The target is a PBS lyase HEAT domain protein repeat-containing protein from Methanococcales.

Target sequence: MNYKKMFRLGNRSKLKALKEIYNKDVDEILELEILEDVFTLVRETKEKDLEDIIYEFQTFDPKNREIIALGIKIIGKVGEKYVEEVYNYIPFLIKSLDSEFEVIRYASAEALAKIPSKLTIYAYPKLIKNMDNKVYADALVSLIFKAENKEAILLELYKNFDSFYSLYVLKKIAEIDKNLVYDFIPLVLKHINKEEAKEFLRYLKGYDDKV

Starting antibody Fv, numbered sequentially along each chain: VH: DVQLQESGPSLVKPSQTLSLTCSVTGDSRSSYRISWIRKFPGNRLEYMGYVRYRGSTYYNPSLKSRISITRDTSKNQYYLDLNSVTTEDTATYYCANGFVDYWGQGTLVTVSA VL: DIVLTQSPATLSVTPGNSVSLSCRASQSVDFGLHWYQQKSHESPRLLIKFAFESESGIPSRFSGSGSGTDFTLSINSVETEDFGMYFCQQSKSKVYTFGGGTKLEIK

Folding the sequences together gives this model.
Amino acid sequence: MNYKKMFRLGNRSKLKALKEIYNKDVDEILELEILEDVFTLVRETKEKDLEDIIYEFQTFDPKNREIIALGIKIIGKVGEKYVEEVYNYIPFLIKSLDSEFEVIRYASAEALAKIPSKLTIYAYPKLIKNMDNKVYADALVSLIFKAENKEAILLELYKNFDSFYSLYVLKKIAEIDKNLVYDFIPLVLKHINKEEAKEFLRYLKGYDDKV
Amino acid sequence: DVQLQESGPSLVKPSQTLSLTCSVTGDSRSSYRISWIRKFPGNRLEYMGYVRYRGSTYYNPSLKSRISITRDTSKNQYYLDLNSVTTEDTATYYCANGFVDYWGQGTLVTVSA
Amino acid sequence: DIVLTQSPATLSVTPGNSVSLSCRASQSVDFGLHWYQQKSHESPRLLIKFAFESESGIPSRFSGSGSGTDFTLSINSVETEDFGMYFCQQSKSKVYTFGGGTKLEIK
Repeated sequence: MNYKKMFRLGNRSKLKALKEIYNKDVDEILELEILEDVFTLVRETKEKDLEDIIYEFQTFDPKNREIIALGIKIIGKVGEKYVEEVYNYIPFLIKSLDSEFEVIRYASAEALAKIPSKLTIYAYPKLIKNMDNKVYADALVSLIFKAENKEAILLELYKNFDSFYSLYVLKKIAEIDKNLVYDFIPLVLKHINKEEAKEFLRYLKGYDDKV
Repeated sequence: DVQLQESGPSLVKPSQTLSLTCSVTGDSRSSYRISWIRKFPGNRLEYMGYVRYRGSTYYNPSLKSRISITRDTSKNQYYLDLNSVTTEDTATYYCANGFVDYWGQGTLVTVSA
Repeated sequence: DIVLTQSPATLSVTPGNSVSLSCRASQSVDFGLHWYQQKSHESPRLLIKFAFESESGIPSRFSGSGSGTDFTLSINSVETEDFGMYFCQQSKSKVYTFGGGTKLEIK
């Protein structure tokens, strides 16, 4: 299959090629020598095209955002095993967290969570701002797990502790190390009308918010 | 826990083919890619190319018409062939694994009449 | 090809002092800059990859910084075992290129 040729065709051919590549094992993907071509496709494809702007109802062809998102997923899949092969693409993935399209943002967050590099940790401010989505919350937990110094991330979470998944993230951090979350107790108490806040305080064992 | 060792002739005549072997011991997954690098007199390093585990290759364009990098999976050996050598190809040749993490000891090859 | 220029060519230092080695790229390599040490009669050893990511087992006195075109390898409190050649290498292009090296020697 000549994937480089398919990348020069329309969105159906591009998506077909990307789906076939994504379904291969990582070592097979590397043997194709096509990662730079995948990244070029992702970088140079406009997130909106005329059809996306004018006719939201066109459902027969894949949209540019779907091409971009699947290319990002391929990068994340390869980078999970061989970070060096995708390291140069990490800054683009962090920037893609600013996309107006959920499918691109979520593909980028998942890829950043999978890639074992300290550079991915710099994504945390953008993830914290959008924790009304579980994909971002789970990616943030993954970055916190990877970070050697968690202080800056915890401070930013403290300042922005009003998202739907804030308590969820805090509980995941406590499962790593309860000592990291004790400073959050005043914020958790502000949400005491929620059952999740009560459950979190019970989890810390011996803490009773009635006092 | 990977070891690499280069072997082959130390002297090659001009116009002949330089052929070297990299023998790799240790975990086979650390050998997903083997690179060849050479160091000229005067400490200048040149990246020559690589071969991946299943045989796909990349060659430095400056060498593309003369270079071949291959492997034998049954022996865990990787081969460098450089055709039509000149005295300017005199260098110490290294193989390295992965993302150029661990290097072999190097082997000096002199091209002389 | 992306040209890497290392400076100084030779750096004399008394053990215990700190030094900085410079590598400049002819065009941006983003974070794709790596540092190797080569002592006499030894193979190169990877110290730092991607500008600042230290390899396992490398002493903490070695650190890297920079991005784009300007990169620095810092050696805090140089030890006698640190003397030798230091090379930078870029991986932004598949045509990997190396700097000319900096010789670190005892003053």

All structures here are computed, and whether a change helps, harms or preserves binding is likewise predicted, not measured.

## Candidate 1

The first changes are heavy S56A + light D30Q + light F31Y. Heavy S56, in CDR-H2, hydrogen-bonds to target E31 and E33. In CDR-L1, D30 has no lasting contact, while F31 rests against target P91 and L119.

When these are introduced, the predicted complex is tighter, and this becomes the template. A56 keeps its packing and backbone hydrogen bond with E31, so the serine hydroxyl seems dispensable. Light Q30 grazes N88 and P91, and Y31 retains L119. Removing an aspartate may help against an acidic target, but no single change can take the credit.

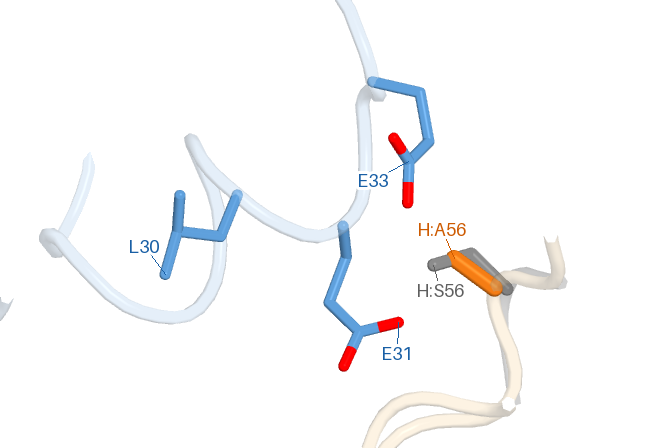
Heavy S56A beside target L30, E31 and E33, with the old side chain gray, the new one orange and target residues blue. The close-ups each come from a single predicted structure, whose polar contacts are dashed; a bond that most other predictions lack is treated as absent in the text.

## Candidate 2

Heavy Y50M + A56T alters two CDR-H2 residues. Y50 packs against and hydrogen-bonds to target E33, while A56 lies against E31.

The pair greatly decreases predicted affinity. T56 still engages E31, but M50 loses E33, and heavy Y32 loses its contacts too, despite a few gains elsewhere. Methionine cannot replace tyrosine's hydrogen bond to a carboxylate, a plausible but unisolated cause.

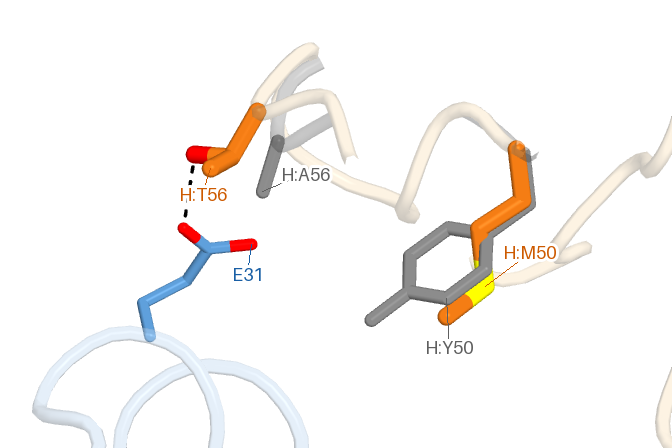
Heavy Y50M + A56T near target E31, with the old binder laid onto the new pose.

## Candidate 3

Next comes heavy R52L + light E53F. Heavy R52 forms salt bridges with target E33 and E85, hydrogen-bonds to the L30 backbone and packs along L30, E31 and E33. Light E53, in CDR-L2, hydrogen-bonds to Y87 and S117.

In the model, this variant looks like a far worse binder than the template and has no reliable placement. Both changes put hydrophobic groups where polar bonds were, so either could be responsible.

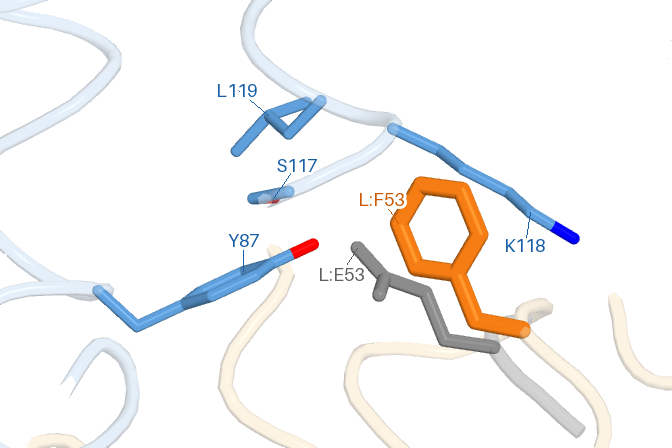
Light E53F laid onto the earlier pose, near target Y87, S117, K118 and L119.

## Candidate 4

In heavy Y50I + light F52Y, the heavy tyrosine is again the partner of target E33, and light F52 leans on L119.

These changes may render the binder far less potent, by prediction, and its position becomes uncertain. A second nonpolar replacement for heavy Y50 suggests that E33 needs the tyrosine, although both tests include another change.

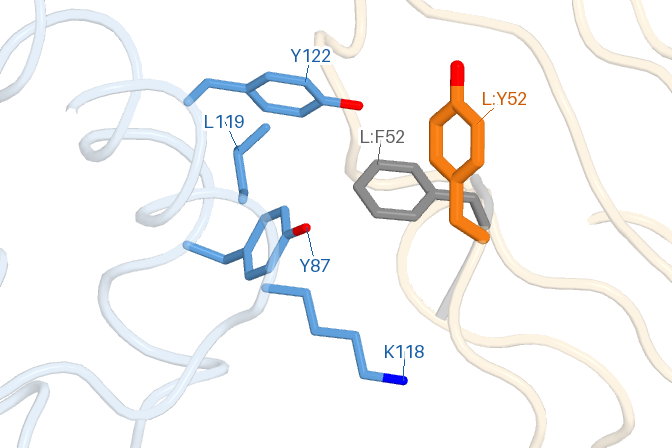
Light F52Y laid onto the earlier pose, near target Y87, K118, L119 and Y122.

## Candidate 5

Heavy R52I changes only the arginine that bridges target E33 and E85.

The expected effect on affinity is strongly detrimental, and no dependable complex emerges. This one change is enough, probably because a short, branched hydrocarbon offers neither the charge nor the reach to join two glutamates.

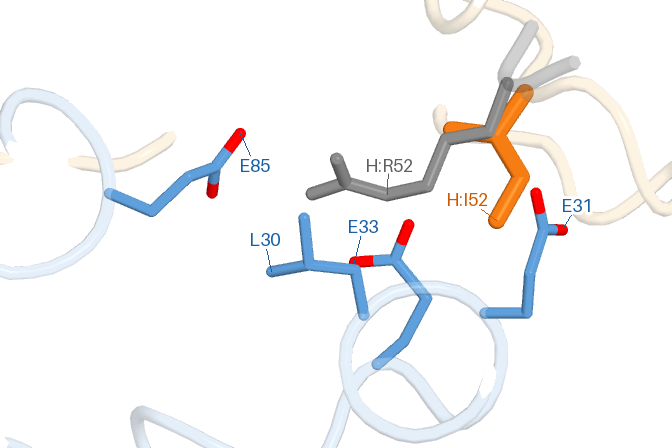
Heavy R52I laid onto the earlier pose, near target L30, E31, E33 and E85.

## Candidate 6

Heavy R52F + R54H replaces that same arginine and a nearby one, which forms a salt bridge with target D25 and contacts E31.

Per the model, the pair probably lowers affinity sharply, leaving the binding position unresolved. Aromatic bulk apparently cannot stand in for charge at heavy 52, though R54H may add to the loss.

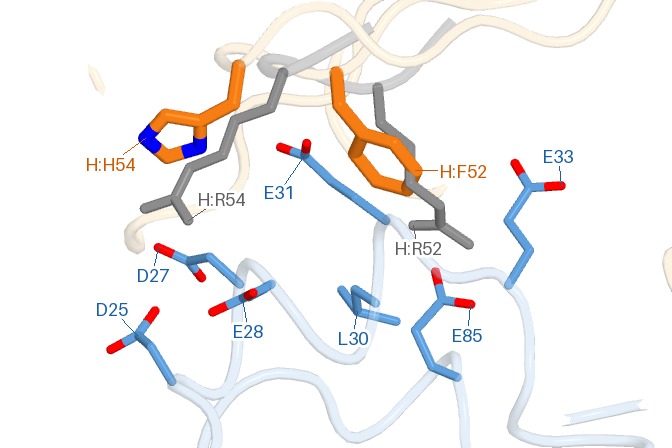
Heavy R52F + R54H with target residues including D25, E31, E33 and E85.

## Candidate 7

Heavy R33H + R52H changes both arginines that pair with target E85, one in CDR-H1 and one in CDR-H2.

With these introduced, the predicted complex is much weaker and cannot be placed with confidence. Histidine is shorter than arginine and mostly neutral at physiological pH, so it likely sustains neither salt bridge.

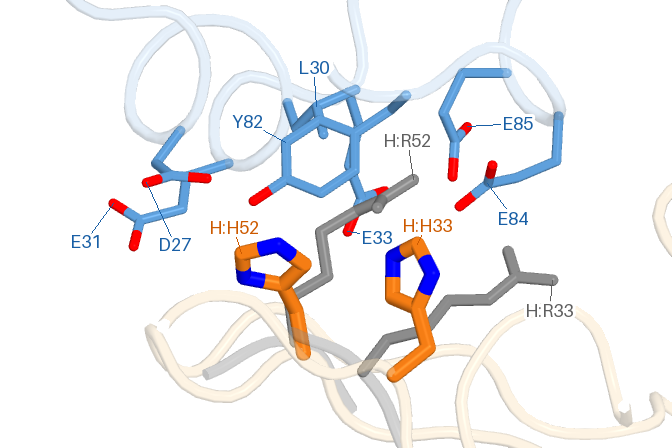
Heavy R33H + R52H with target residues including E31, E33, E84 and E85.

## Candidate 8

This candidate carries heavy R33E + heavy R54K + light S91F. Heavy R33 pairs with target E85, heavy R54 contacts D25 and E31, and light S91, in CDR-L3, makes a backbone hydrogen bond to N88.

The combination greatly decreases predicted affinity, with no settled binding position. Repulsion between the new glutamate and E85 is the obvious suspect, but phenylalanine could also crowd N88.

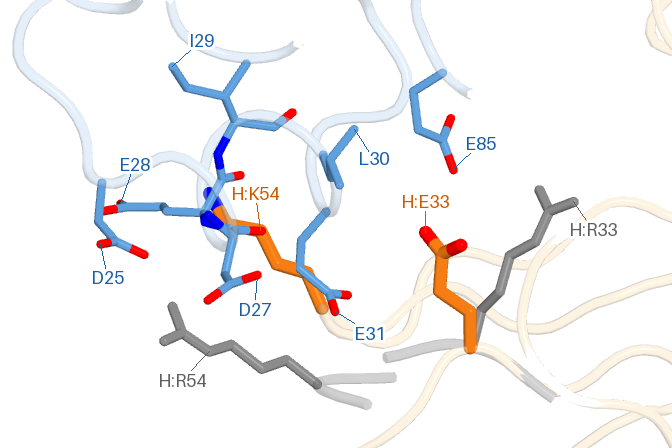
Heavy R33E + R54K laid onto the earlier pose, near target residues including D25, E31 and E85.

## Candidate 9

The changes are heavy Y53F + heavy G55R + light S91I. Heavy Y53 only brushes target E31, while G55 makes a backbone hydrogen bond to it. Light S91 bonds similarly to N88.

This variant looks, in the model, like a worse binder than the template. F53 gains a backbone bond to E31, but R55 and I91 lose theirs, and light K49 loses its salt bridge with E84. Larger side chains may distort these close approaches, so positive charge alone is no guarantee.

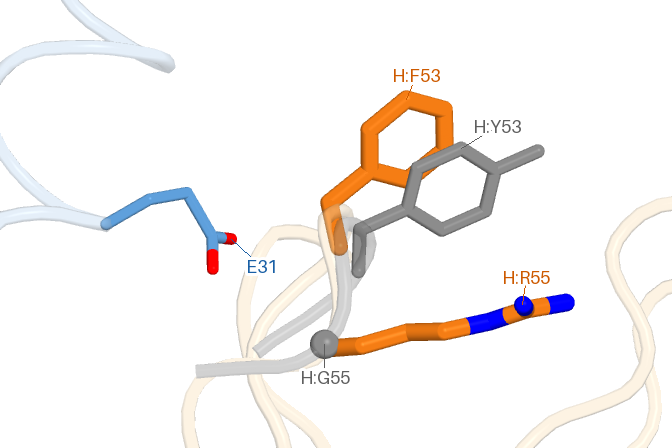
Heavy Y53F + G55R beside target E31.

## Candidate 10

Light K92Y changes a CDR-L3 lysine that makes only glancing contact with target N88.

It is predicted to render the binder more potent, and it joins the template. Y92 makes a backbone hydrogen bond to N88. Since lysine has the same backbone, the tyrosine probably helps by settling the loop into a better position.

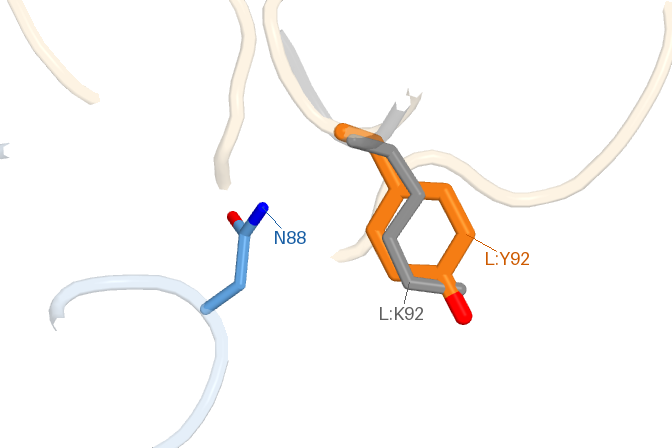
Light K92Y beside target N88.

## Candidate 11

Heavy R54K now appears alone. In this template, R54 packs against target E31 and makes a backbone hydrogen bond to it.

No effect on affinity is expected, and the template keeps arginine. Lysine preserves both contacts, suggesting that either long, positive side chain serves here.

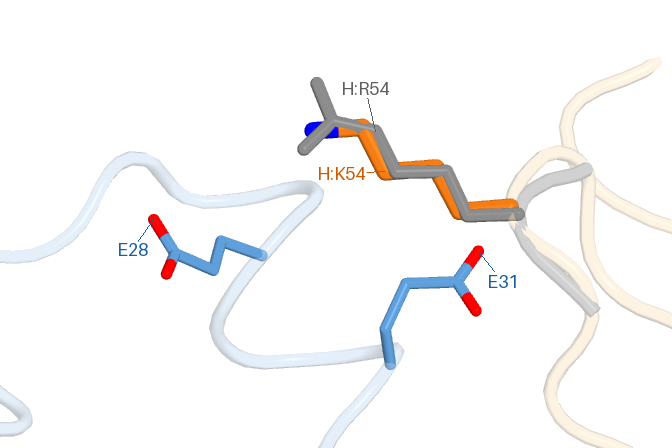
Heavy R54K near target E28 and E31.

## Candidate 12

Heavy R29E + Y53R replaces a CDR-H1 arginine with no stable target contact and the tyrosine at the fringe of target E31.

Per the model, the pair probably boosts affinity, and both changes enter the template. E29 forms a salt bridge with target K81, and R53 makes a backbone hydrogen bond to E31. Heavy Y32 also gains packing on E85, and heavy R54 on D27. Each new charge seems suited to its surroundings, though their contributions are not separated.

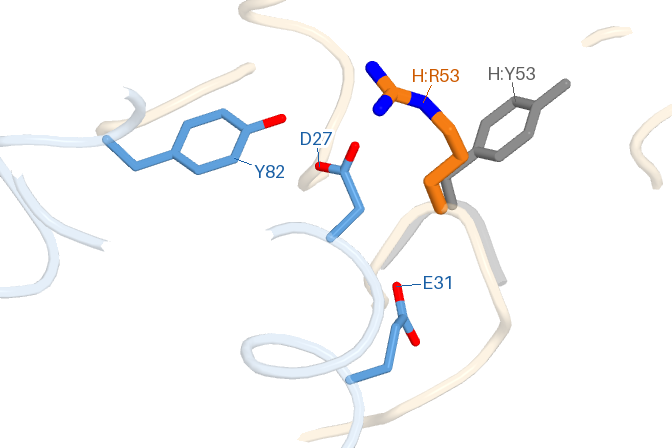
Heavy Y53R near target D27, E31 and Y82.

## Candidate 13

In light Q30I + F50G, Q30 skims target N88 and P91, while F50, in CDR-L2, lies against E84 and Y87.

When these are introduced, the modelled complex is weaker. I30 packs against P91, but G50 hardly reaches Y87. Light H34 and K49 gain contact with Y87 as light E53 loses its packing there. This rearrangement probably fails to replace the ring's broad surface.

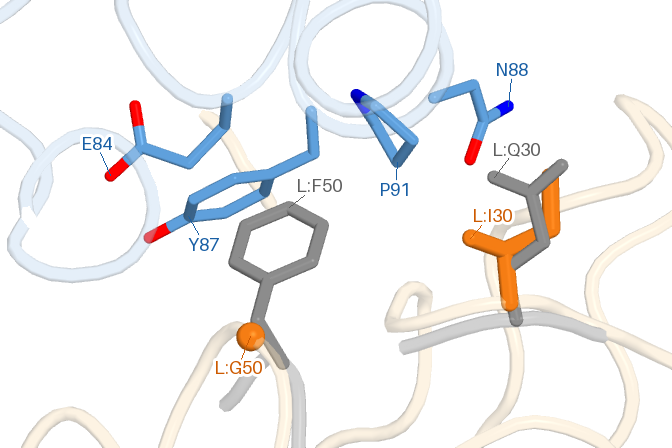
Light Q30I + F50G near target E84, Y87, N88 and P91.

## Candidate 14

Here the changes are heavy Y32H + heavy R54K + light F52S. Heavy Y32 packs against target L30, Y82 and E85 and hydrogen-bonds to E85. Heavy R54 contacts D25, D27 and E31, and light F52 covers K118 and L119.

Together they decrease predicted affinity. H32 keeps Y82 and the hydrogen bond but loses its other packing, and K54 retains only E31. S52 loses contact, while light E53 lets go of S117 and K118. Because R54K was neutral in an earlier template, the two aromatic replacements are likelier causes.

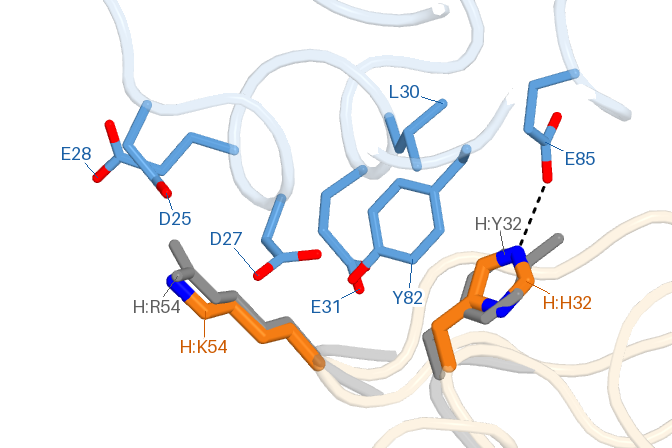
Heavy Y32H + R54K with target residues including D25, L30, E31, Y82 and E85.

## Candidate 15

Heavy R33L + light Q30H replaces a salt-bridge partner of target E85 and the glutamine at the edge of N88 and P91.

The model makes this variant look like a far worse binder than the template. L33 scarcely reaches E85, and H30 stays peripheral. The lost salt bridge is the likely cause, consistent with every replacement of heavy R33, although none comes alone.

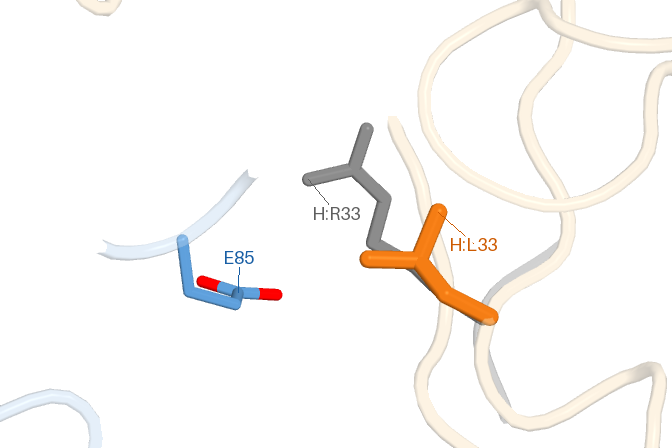
Heavy R33L beside target E85.

## Candidate 16

This candidate combines heavy Y32I + light Y31N + light G32N. Heavy Y32 sits against target L30, Y82 and E85, light Y31 rests on L119, and light G32 just reaches N88.

These changes are predicted to render the binder far less potent, with no trustworthy placement. Removing a ring from each chain probably costs packing on both sides, and asparagine may not fit where glycine was.

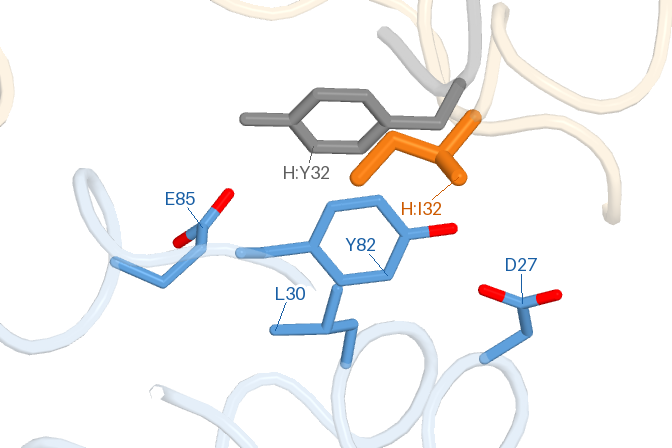
Heavy Y32I near target D27, L30, Y82 and E85.

## Candidate 17

Light Y31M changes only the tyrosine resting on target L119.

The expected effect on affinity is detrimental. M31 leaves L119 and merely grazes Y87. Light F52 also loses L119, light E53 its packing on K118, and light S91 its bond to N88. Since phenylalanine also packs here, a rigid ring seems to support the neighboring contacts better than flexible methionine does.

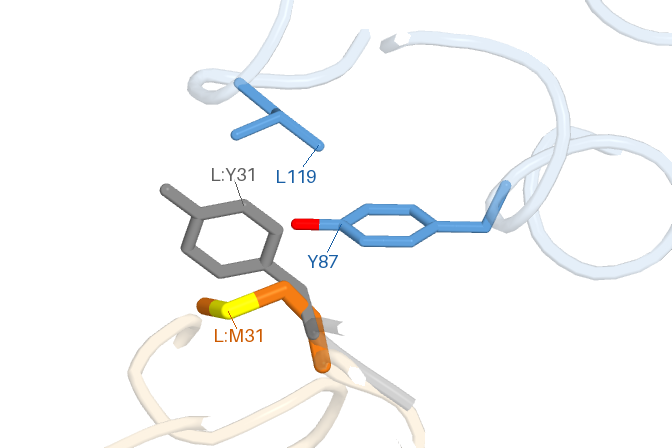
Light Y31M near target Y87 and L119.

## The resulting design

Candidate 12 is the best overall, predicted to bind far better than the start and with a confidently modelled interface. It carries heavy R29E + Y53R + S56A and light D30Q + F31Y + K92Y.

Its sequence: VH: DVQLQESGPSLVKPSQTLSLTCSVTGDSESSYRISWIRKFPGNRLEYMGYVRRRGATYYNPSLKSRISITRDTSKNQYYLDLNSVTTEDTATYYCANGFVDYWGQGTLVTVSA VL: DIVLTQSPATLSVTPGNSVSLSCRASQSVQYGLHWYQQKSHESPRLLIKFAFESESGIPSRFSGSGSGTDFTLSINSVETEDFGMYFCQQSYSKVYTFGGGTKLEIK

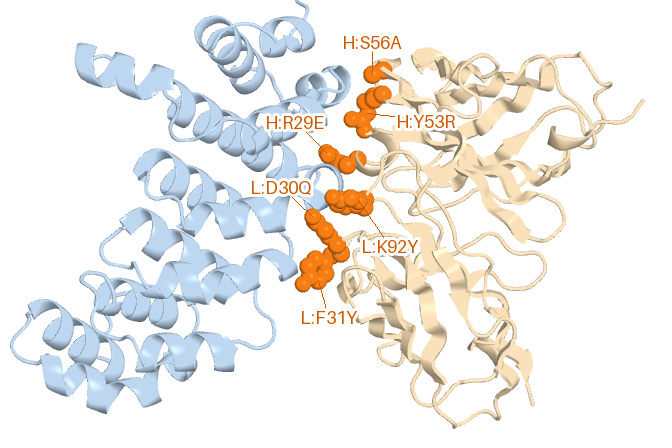
The final complex, with the target pale blue, the binder pale orange and side chains that differ from the start as orange spheres.

## What this target wants

The predictions favor long, positive side chains against the target's acidic patch. The clearest case is heavy R52, spanning E33 and E85, supported by heavy R33 at E85. Heavy Y50 and light K94 also meet E33, and light K49 pairs with E84. Heavy 54 accepts arginine or lysine. Heavy R53, G55 and A56 accompany it in backbone bonds to E31, while an acidic heavy 29 complements target K81.

Around these charges, the predictions favor aromatic rings: heavy Y32 against L30 and Y82, light F50 against E84 and Y87, and light Y31 and F52 against L119. Light Y92 and a small light S91 suit N88, and light E53 supplies hydrogen bonds to Y87 and S117.

They disfavor neutralizing heavy R33 or R52, reversing the charge facing E85, trading the packing rings for smaller or flexible groups, and adding bulk at heavy 55 or light 91. Of these warnings, only those for heavy R52 and light Y31 rest on single changes, and the others are inferred from combinations.